Side-chain changes in a nanobody against a Microbulbifer thioredoxin-like protein

The target, a thiol-disulfide isomerase or thioredoxin from Microbulbifer: MTIIRSVACLWLAAAISACSDGAGELATIDGESIEPSGKVLLVNYWAEWCKPCREEIPELNHLAGGDAGVQVVGVNYDQLPAATIAAQAAKLGIEFPVLAAEPAGRWGQPRPEVLPTTFIIGADGEWRQTLVGPQTEESLRAALKQSRL

The starting nanobody: QVQLVESGGGLVQAGDSLRLSCAASGRTFSIEVIAWFRQAPGKEREFVAAIEWDDGITYYADSVRGRFTISKDNAKNTVNLRMNSLKSEDTAIYYCAATVAIGTSGGRPTAVEIYWGQGTQVTVSS

Co-folded model of the target and the binder:
């Protein structure tokens, strides 16, 4: 009887460790990283040449600066080197962190075919919603409420 | 719908020039941007250059700035990429892409959808 209890504990510990590997940190273009768990994450796909992407940036900046429970991150659609992305982000007035690489497949969603596109990721690391087209702070907050966030 | 056809690829020597063309057809009045991307073997598709359809404003990746020139022929609905001083690292499949307005609000697009061409091979031998 004692042997069965010891084996069960080892299996539970291994399972817990395996489950946490998929929620790793997100590297940013400045060489830092973001821990996404515990916060709602907005993943915004943008490109320098995308006019509606550029038009929504002030709204995303304002949301990011005003809500400690929400993390906004940018993803450059062009998949450029980090130094080039940093120069573009500065030129466009992006104030939220920008990822160093596109996190392809991380949330089980295909690469966007429409720009801008914003993923809403729950604090549990799970995809909740995809917002297609430019957003306002009001529409972002409404979408967060619809996703029970 | 927008259809894109690339042409002008081929095999050249380092230091040579090539001109790629992207012919757009279909609902071309909805195009916002035409861009070139490239994909080298074993690499992700990367941005090369773009031009705004109406305004003619251009964008370049740093790796091609000063060597490549993007331009639009309004009469033919074509976008050209003139590639000078070609290097072996320019070897790739070159894709034309168009961003197309999905809808309007007061005559302005609310989002853009990305359409891709089939690609044309450029090979630069040393």
């Amino acid at each position: 009887m004692t042997i069965i209890r010891s084996v069960a504990c080892l299996w539970l510990a291994a399972a817990i460790s395996a489950c946490s590997d998929g929620a790793g940190e997100l590297a940013t273009i400045d060489g830092e990283s973001i821990e996404p768990s515990g916060k709602v994450l907005l993943v915004n796909y943008w490109a320098e040449w995308c006019k509606p992407c550029r038009e929504e940036i002030p709204e995303l900046n304002h949301l990011a600066g005003g809500d400690a429970g929400v993390q906004v991150v940018g993803v450059n659609y062009d998949q450029l080197p980090a130094a080039t992305i940093a120069a573009q982000a500065a030129k466009l007035g992006i104030e939220f962190p920008v990822l160093a690489a596109e996190p392809a497949g991380r949330w089980g969603q295909p690469r966007p075919e429409v720009l801008p596109t914003t993923f809403i990721i729950g604090a549990d690391g799970e995809w909740r919603q995809t917002l297609v087209g430019p957003q306002t702070e009001e529409s972002l907050r409404a979408a967060l409420k619809q996703s029970r966030l | 719908q927008v259809q894109l056809v690339e042409s002008g690829g081929g095999l050249v020597q380092a230091g040579d020039s090539l001109r790629l063309s992207c012919a757009a057809s279909g609902r071309t009045f909805s195009i916002e941007v035409i861009a070139w991307f490239r994909q080298a073997p074993g690499k992700e598709r990367e941005f090369v250059a773009a031009i705004e359809w109406d305004d003619g404003i251009t964008y370049y990746a740093d790796s091609v700035r000063g060597r490549f020139t993007i331009s639009k022929d309004n009469a033919k609905n074509t976008v050209n990429l003139r590639m000078n001083s070609l290097k072996s690292e320019d070897t790739a499949i070159y894709y034309c892409a168009a961003t197309v307005a999905i809808g309007t609000s007061g005559g302005r697009p609310t989002a853009v959808e990305i359409y891709w061409g089939q690609g044309t091979q450029v090979t630069v031998s040393s």

Numbering runs sequentially along each chain, with no antibody scheme. The binder's framework and CDR2 meet the target around Trp49, the charged Lys51 and Arg54, and the loop from Tyr77 to Leu80. CDR3 lies along target Glu113 to Leu115, pairing backbone to backbone. All structures are computed, and every verdict on binding is a prediction from a modelled interface, not a measurement. Each trial changes the incumbent, meaning the best design so far.

1. The variant with tyrosine 59 to valine and alanine 111 to threonine is set against the incumbent, and its predicted binding is far inferior. No reliable pose emerges. In CDR2, Tyr59 packs against target Glu48 and Trp49 and hydrogen-bonds to Arg54, a combination valine cannot supply. In CDR3, Ala111 grazes target Pro52, Leu115 and Gly133, where threonine may be cramped. Either change could be responsible.

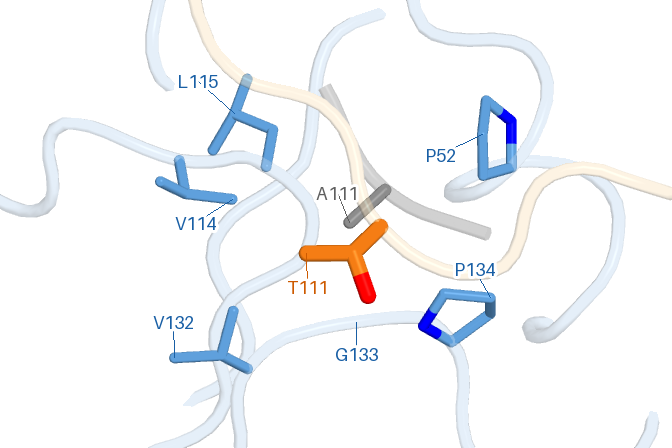
Alanine 111 to threonine near target Pro52, Leu115 and Gly133, with the old side chain gray, the new one orange and target residues blue. Dashes in these pictures mark polar contacts in a single prediction; some don't hold up in repeat predictions, and the text doesn't count them.

2. With isoleucine 114 to threonine, the binder is predicted to bind much less readily. Ile114 rests on target Tyr77 and Leu115 while its backbone bonds to target Glu113. The variant has no dependable pose, which suggests that a smaller, polar side chain serves this hydrophobic patch poorly.

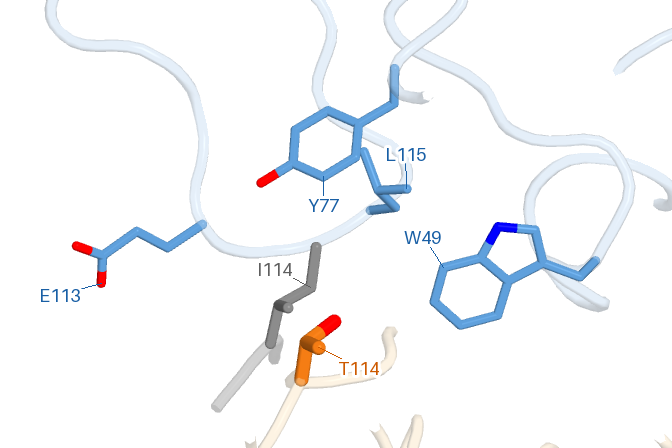
Isoleucine 114 to threonine, with target Trp49, Tyr77, Glu113 and Leu115.

3. Glutamate 52 to valine and isoleucine 114 to leucine on the binder: predicted binding is sharply down, and the complex cannot be modelled with confidence. Valine cannot form the salt bridges Glu52 makes with target Lys51 and Arg54. Leucine keeps position 114 hydrophobic but moves its branch point. The two effects cannot be separated.

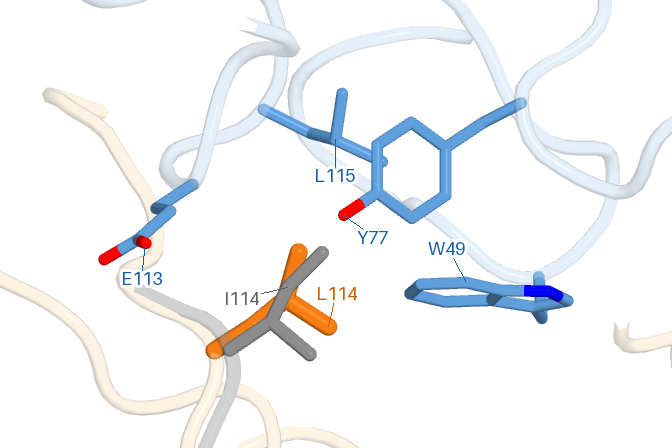
Isoleucine 114 to leucine, with target Trp49, Tyr77, Glu113 and Leu115.

4. Aspartate 55 to tyrosine with glutamate 113 to valine seems, in the model, to bind far less strongly than the incumbent. Asp55 forms a salt bridge with target Lys51, whereas tyrosine finds no lasting partner. Val113 still packs on target Val114 and removes a negative charge beside the target's own Glu113, but any relief is evidently outweighed.

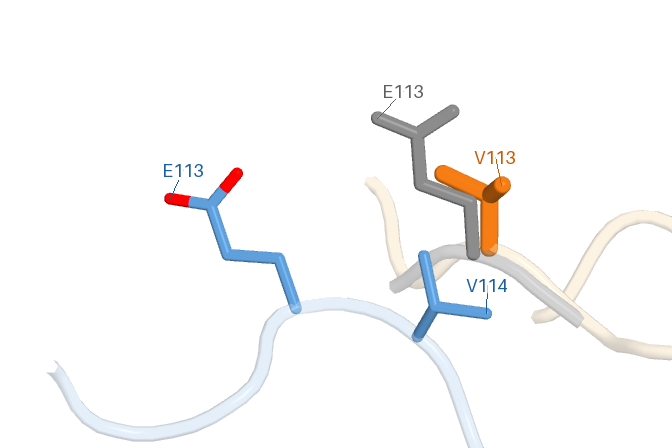
Glutamate 113 to valine, beside target Glu113 and Val114.

5. With aspartate 55 to glutamate and tyrosine 59 to proline, the predicted association deteriorates badly. Glu55 keeps the charge yet only brushes target Lys51. Pro59 grazes target Glu48 and gives up tyrosine's contacts with Trp49 and Arg54. Binder Phe37 gains packing on target Trp49, but binder Glu52 loses its bridge to Lys51 and binder Phe47 its backbone bond to Asp78, so the disturbance appears to spread.

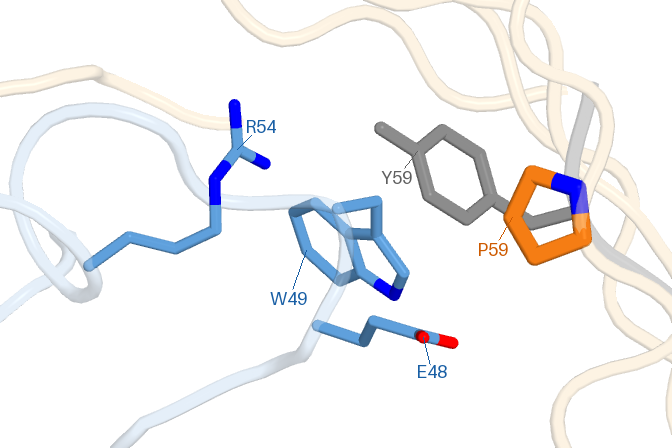
Tyrosine 59 to proline, with target Glu48, Trp49 and Arg54.

6. Changing aspartate 55 to glutamate and alanine 111 to tryptophan severely hurts predicted binding, leaving no credible pose. Even alanine's methyl lies close to target Pro52, Val114 and Pro134, so an indole plausibly has no room. Glutamate's extra length at 55 may also contribute.

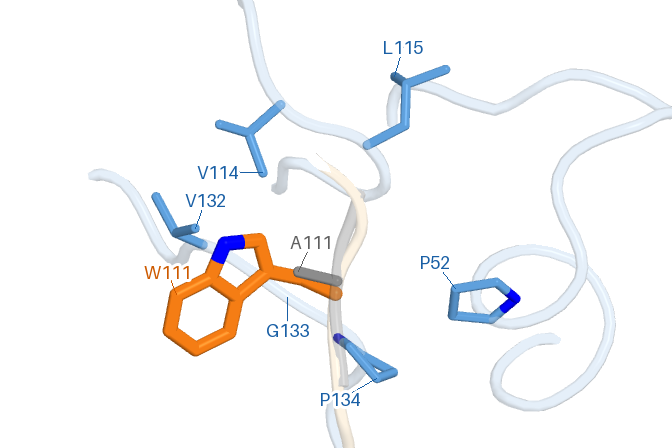
Alanine 111 to tryptophan, among target Pro52, Val114, Leu115 and Pro134.

7. Valine 112 to isoleucine with glutamate 113 to serine is compared with the incumbent, and its computed binding is much poorer. Ile112 keeps valine's packing on target Pro52 and Leu115 and its backbone bond, and also reaches Cys50. Ser113 hardly meets target Val114, and binder Phe37 leaves target Asp78. Lost packing may matter, but these modest shifts do not fully explain the drop.

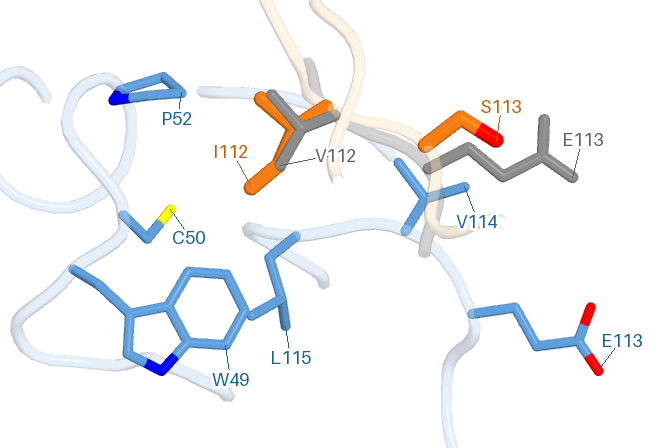
Valine 112 to isoleucine and glutamate 113 to serine, with target Cys50, Pro52, Val114 and Leu115.

8. Given alanine 111 to leucine and glutamate 113 to arginine, the binder is expected to engage far less readily. There is no trustworthy pose to inspect. Arginine should complement target Glu113, while leucine again enlarges position 111. Crowding is a reasonable suspicion, though this pair cannot establish it.

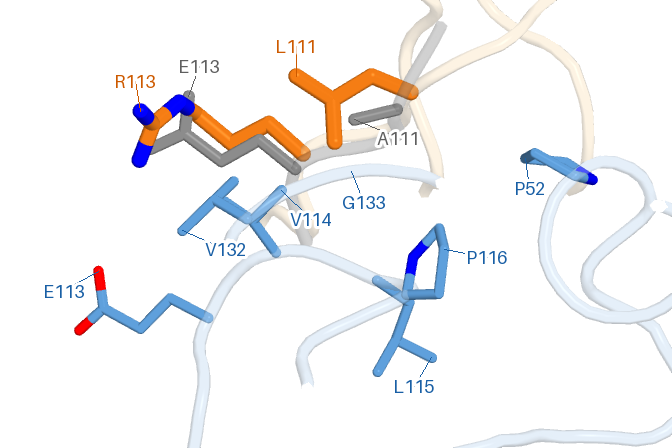
Alanine 111 to leucine and glutamate 113 to arginine, near target Pro52, Glu113, Val114 and Leu115.

9. Isoleucine 102 to leucine and glutamate 113 to arginine: predicted binding is up, and both changes carry forward. Arg113 replaces a like-charge encounter with a salt bridge to target Glu113, still packing on Val114. Leu102 meets target Val114 as isoleucine does, and binder Pro109 gains contact with target Pro52 and Glu55. The charge reversal is the likeliest cause, although it is not isolated. Its presence here also points to leucine 111 as the trouble in trial 8.

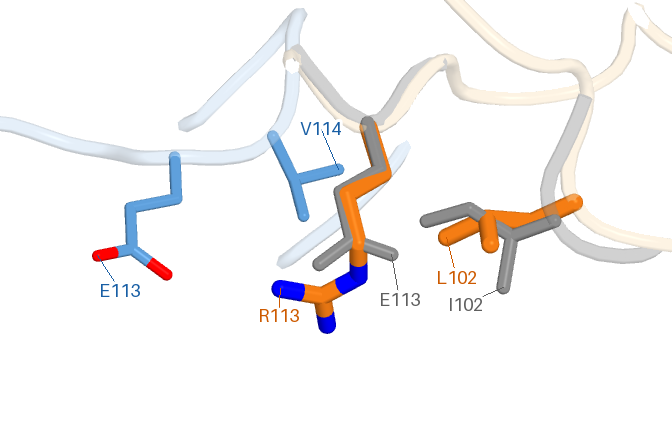
Glutamate 113 to arginine and isoleucine 102 to leucine, with target Glu113 and Val114.

10. The variant with alanine 50 to leucine and arginine 108 to leucine is predicted to bind less strongly than the incumbent. Ala50 packs on target Trp49, yet the larger leucine only skims it. Leu108 loses arginine's light contact with target Pro134 to Thr136. Binder Ala35 and Phe37 pick up Trp49, and binder Glu32 bridges to target Lys51, but binder Phe47 loses packing on Trp49 and Asp78. The extra bulk at 50 may be reseating this face.

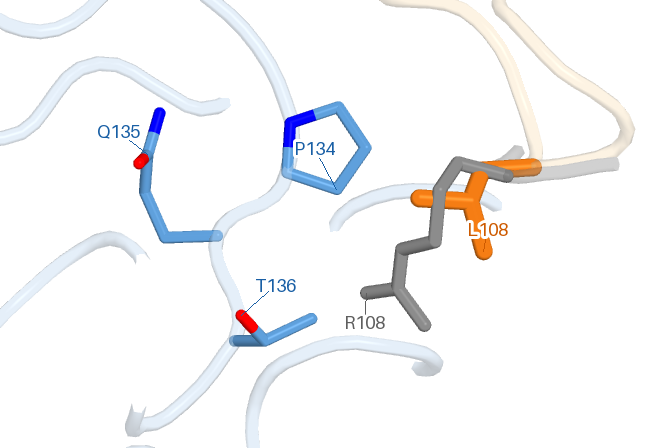
Arginine 108 to leucine, with target Pro134, Gln135 and Thr136.

11. With threonine 99 to alanine, the modelled association improves, and this becomes the incumbent. Both side chains pack on target Trp49, but trimming this CDR3 residue may let the indole settle more comfortably. Binder Ile114 now touches Trp49 in place of target Leu115. Binder Arg108 gains a salt bridge to target Glu55 as Pro109 lets go of it.

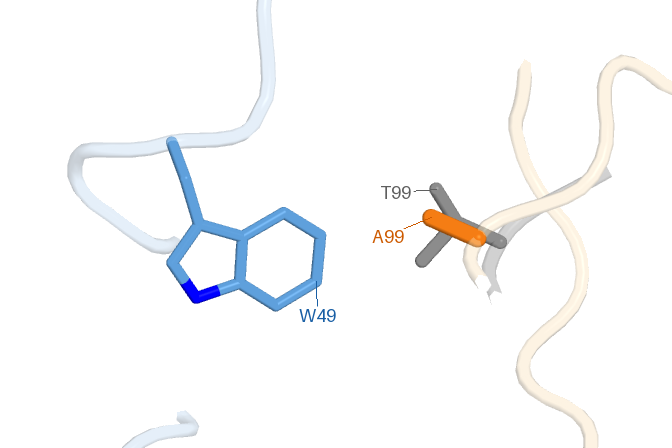
Threonine 99 to alanine, beside target Trp49.

12. Changing alanine 111 to leucine and valine 112 to threonine costs a great deal of predicted binding, and no convincing pose remains. Threonine preserves valine's shape but brings a hydroxyl to a hydrophobic contact with target Leu115. Leucine 111 is already suspect, so threonine's share is unknown.

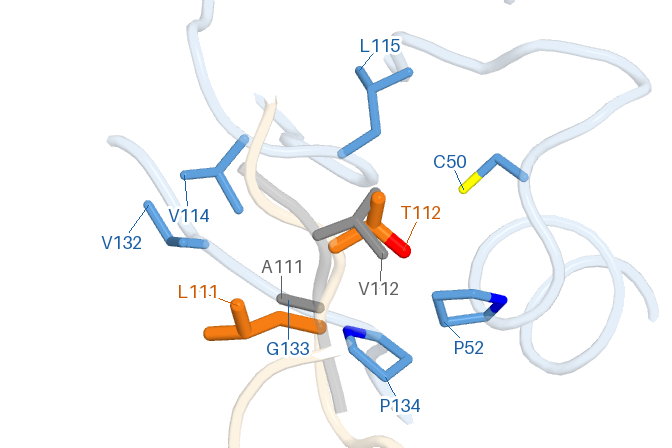
Valine 112 to threonine and alanine 111 to leucine, with target Pro52, Val114, Leu115 and Gly133.

13. Against the incumbent, serine 30 to glycine with arginine 113 to proline has greatly inferior predicted binding and no reliable pose. Ser30, in CDR1, has no regular target contact. Proline removes the salt bridge to target Glu113 and constrains the backbone between two residues that hydrogen-bond to the target, making it the likelier culprit.

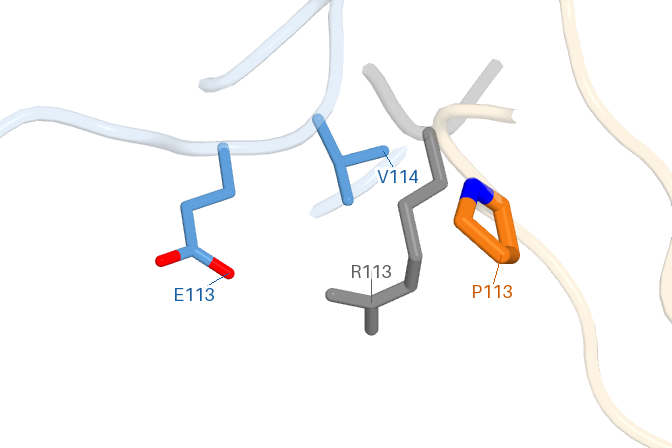
Arginine 113 to proline, with target Glu113 and Val114.

14. With serine 30 to glycine and alanine 111 to glycine, the binder is predicted to bind more readily, and both changes are kept. Gly30 stays off the interface. Gly111 lightly touches target Pro52, Leu115, Pro116 and Pro134, and losing the methyl may ease the loop's fit, though its effect is not isolated. The contacts show no obvious gain: binder Arg108 loses its bridge to target Glu55, and binder Ile114 leaves target Tyr77.

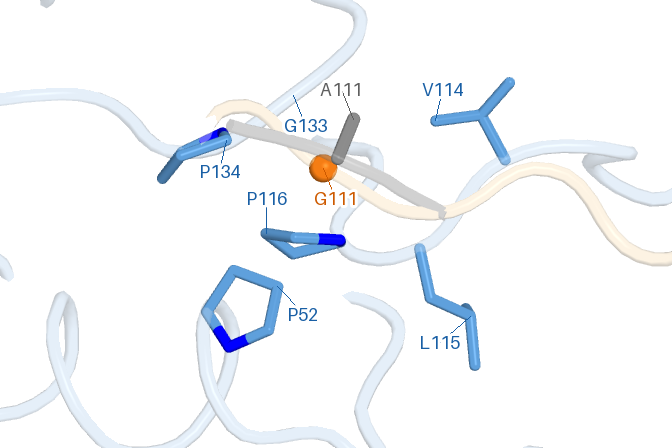
Alanine 111 to glycine, with target Pro52, Leu115, Pro116 and Pro134.

15. Arginine 113 to phenylalanine: predicted binding is steeply down, with no confident placement of the binder. A phenyl ring could in principle pack on target Val114, but cannot pair with target Glu113. This lone change supports the idea that arginine's charge and flexible reach matter here.

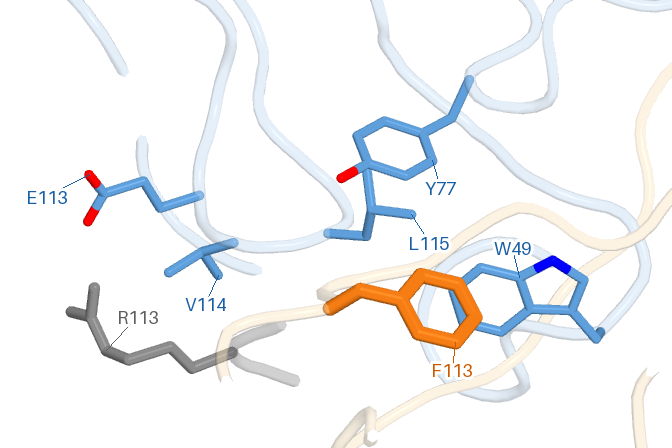
Arginine 113 to phenylalanine, laid onto the earlier design's pose, with target Tyr77, Glu113, Val114 and Leu115.

16. Tyrosine 59 to valine with glycine 111 to valine appears, by prediction, to bind much less strongly than the incumbent. Val59 has no persistent contact, abandoning target Glu48, Trp49 and Arg54. Val111 packs on target Val114 and binder Ile114 regains Tyr77, but framework residues Phe37, Glu44 and Phe47 lose packing on target Tyr77, Gln79 and Trp49, respectively. Both changes may help dislodge the binder.

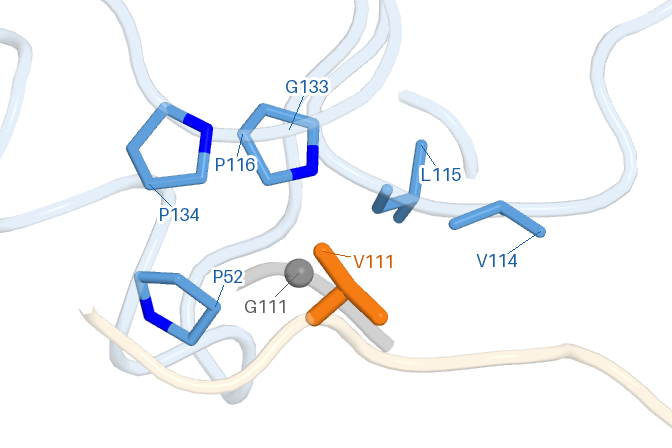
Glycine 111 to valine, with target Pro52, Val114, Leu115 and Pro134.

The best design comes from trial 14 and has a confidently modelled interface, with predicted binding far better than the start. It carries serine 30 to glycine, threonine 99 to alanine, isoleucine 102 to leucine, alanine 111 to glycine and glutamate 113 to arginine.

Final sequence: QVQLVESGGGLVQAGDSLRLSCAASGRTFGIEVIAWFRQAPGKEREFVAAIEWDDGITYYADSVRGRFTISKDNAKNTVNLRMNSLKSEDTAIYYCAAAVALGTSGGRPTGVRIYWGQGTQVTVSS

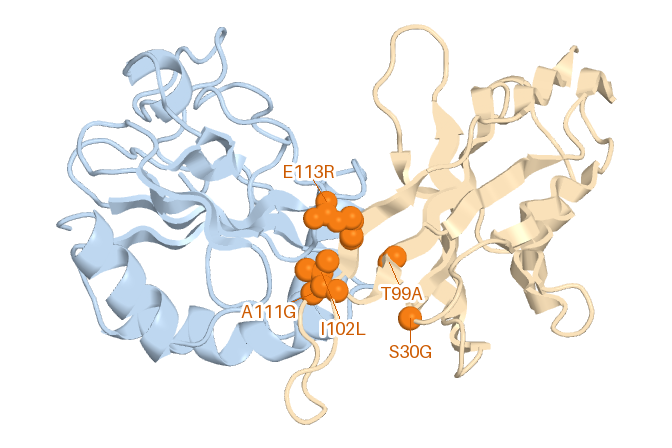
The final complex, with the target pale blue, the binder pale orange and side chains differing from the start as orange spheres.

The predictions favor enclosing target Trp49 with small binder residues, Val33, Ala50 and Ala99, alongside aromatic Phe47 and Tyr59. Binder Glu52 and Tyr59 supply polar partners for target Arg54. The framework covers the target's Tyr77 to Leu80 loop, with binder Asp62 hydrogen-bonding to target Thr84.

In CDR3 they favor glycine at 111, hydrophobic Val112 and Ile114 with their backbone bonds intact, and Arg113 facing target Glu113, sharing target Val114 with binder Leu102. They disfavor a polar residue at 114 and phenylalanine at 113. On evidence from paired changes only, it also looks best to avoid anything larger than alanine at 111, proline at 113, bulk at 50, and replacing Glu52, Asp55 or Tyr59.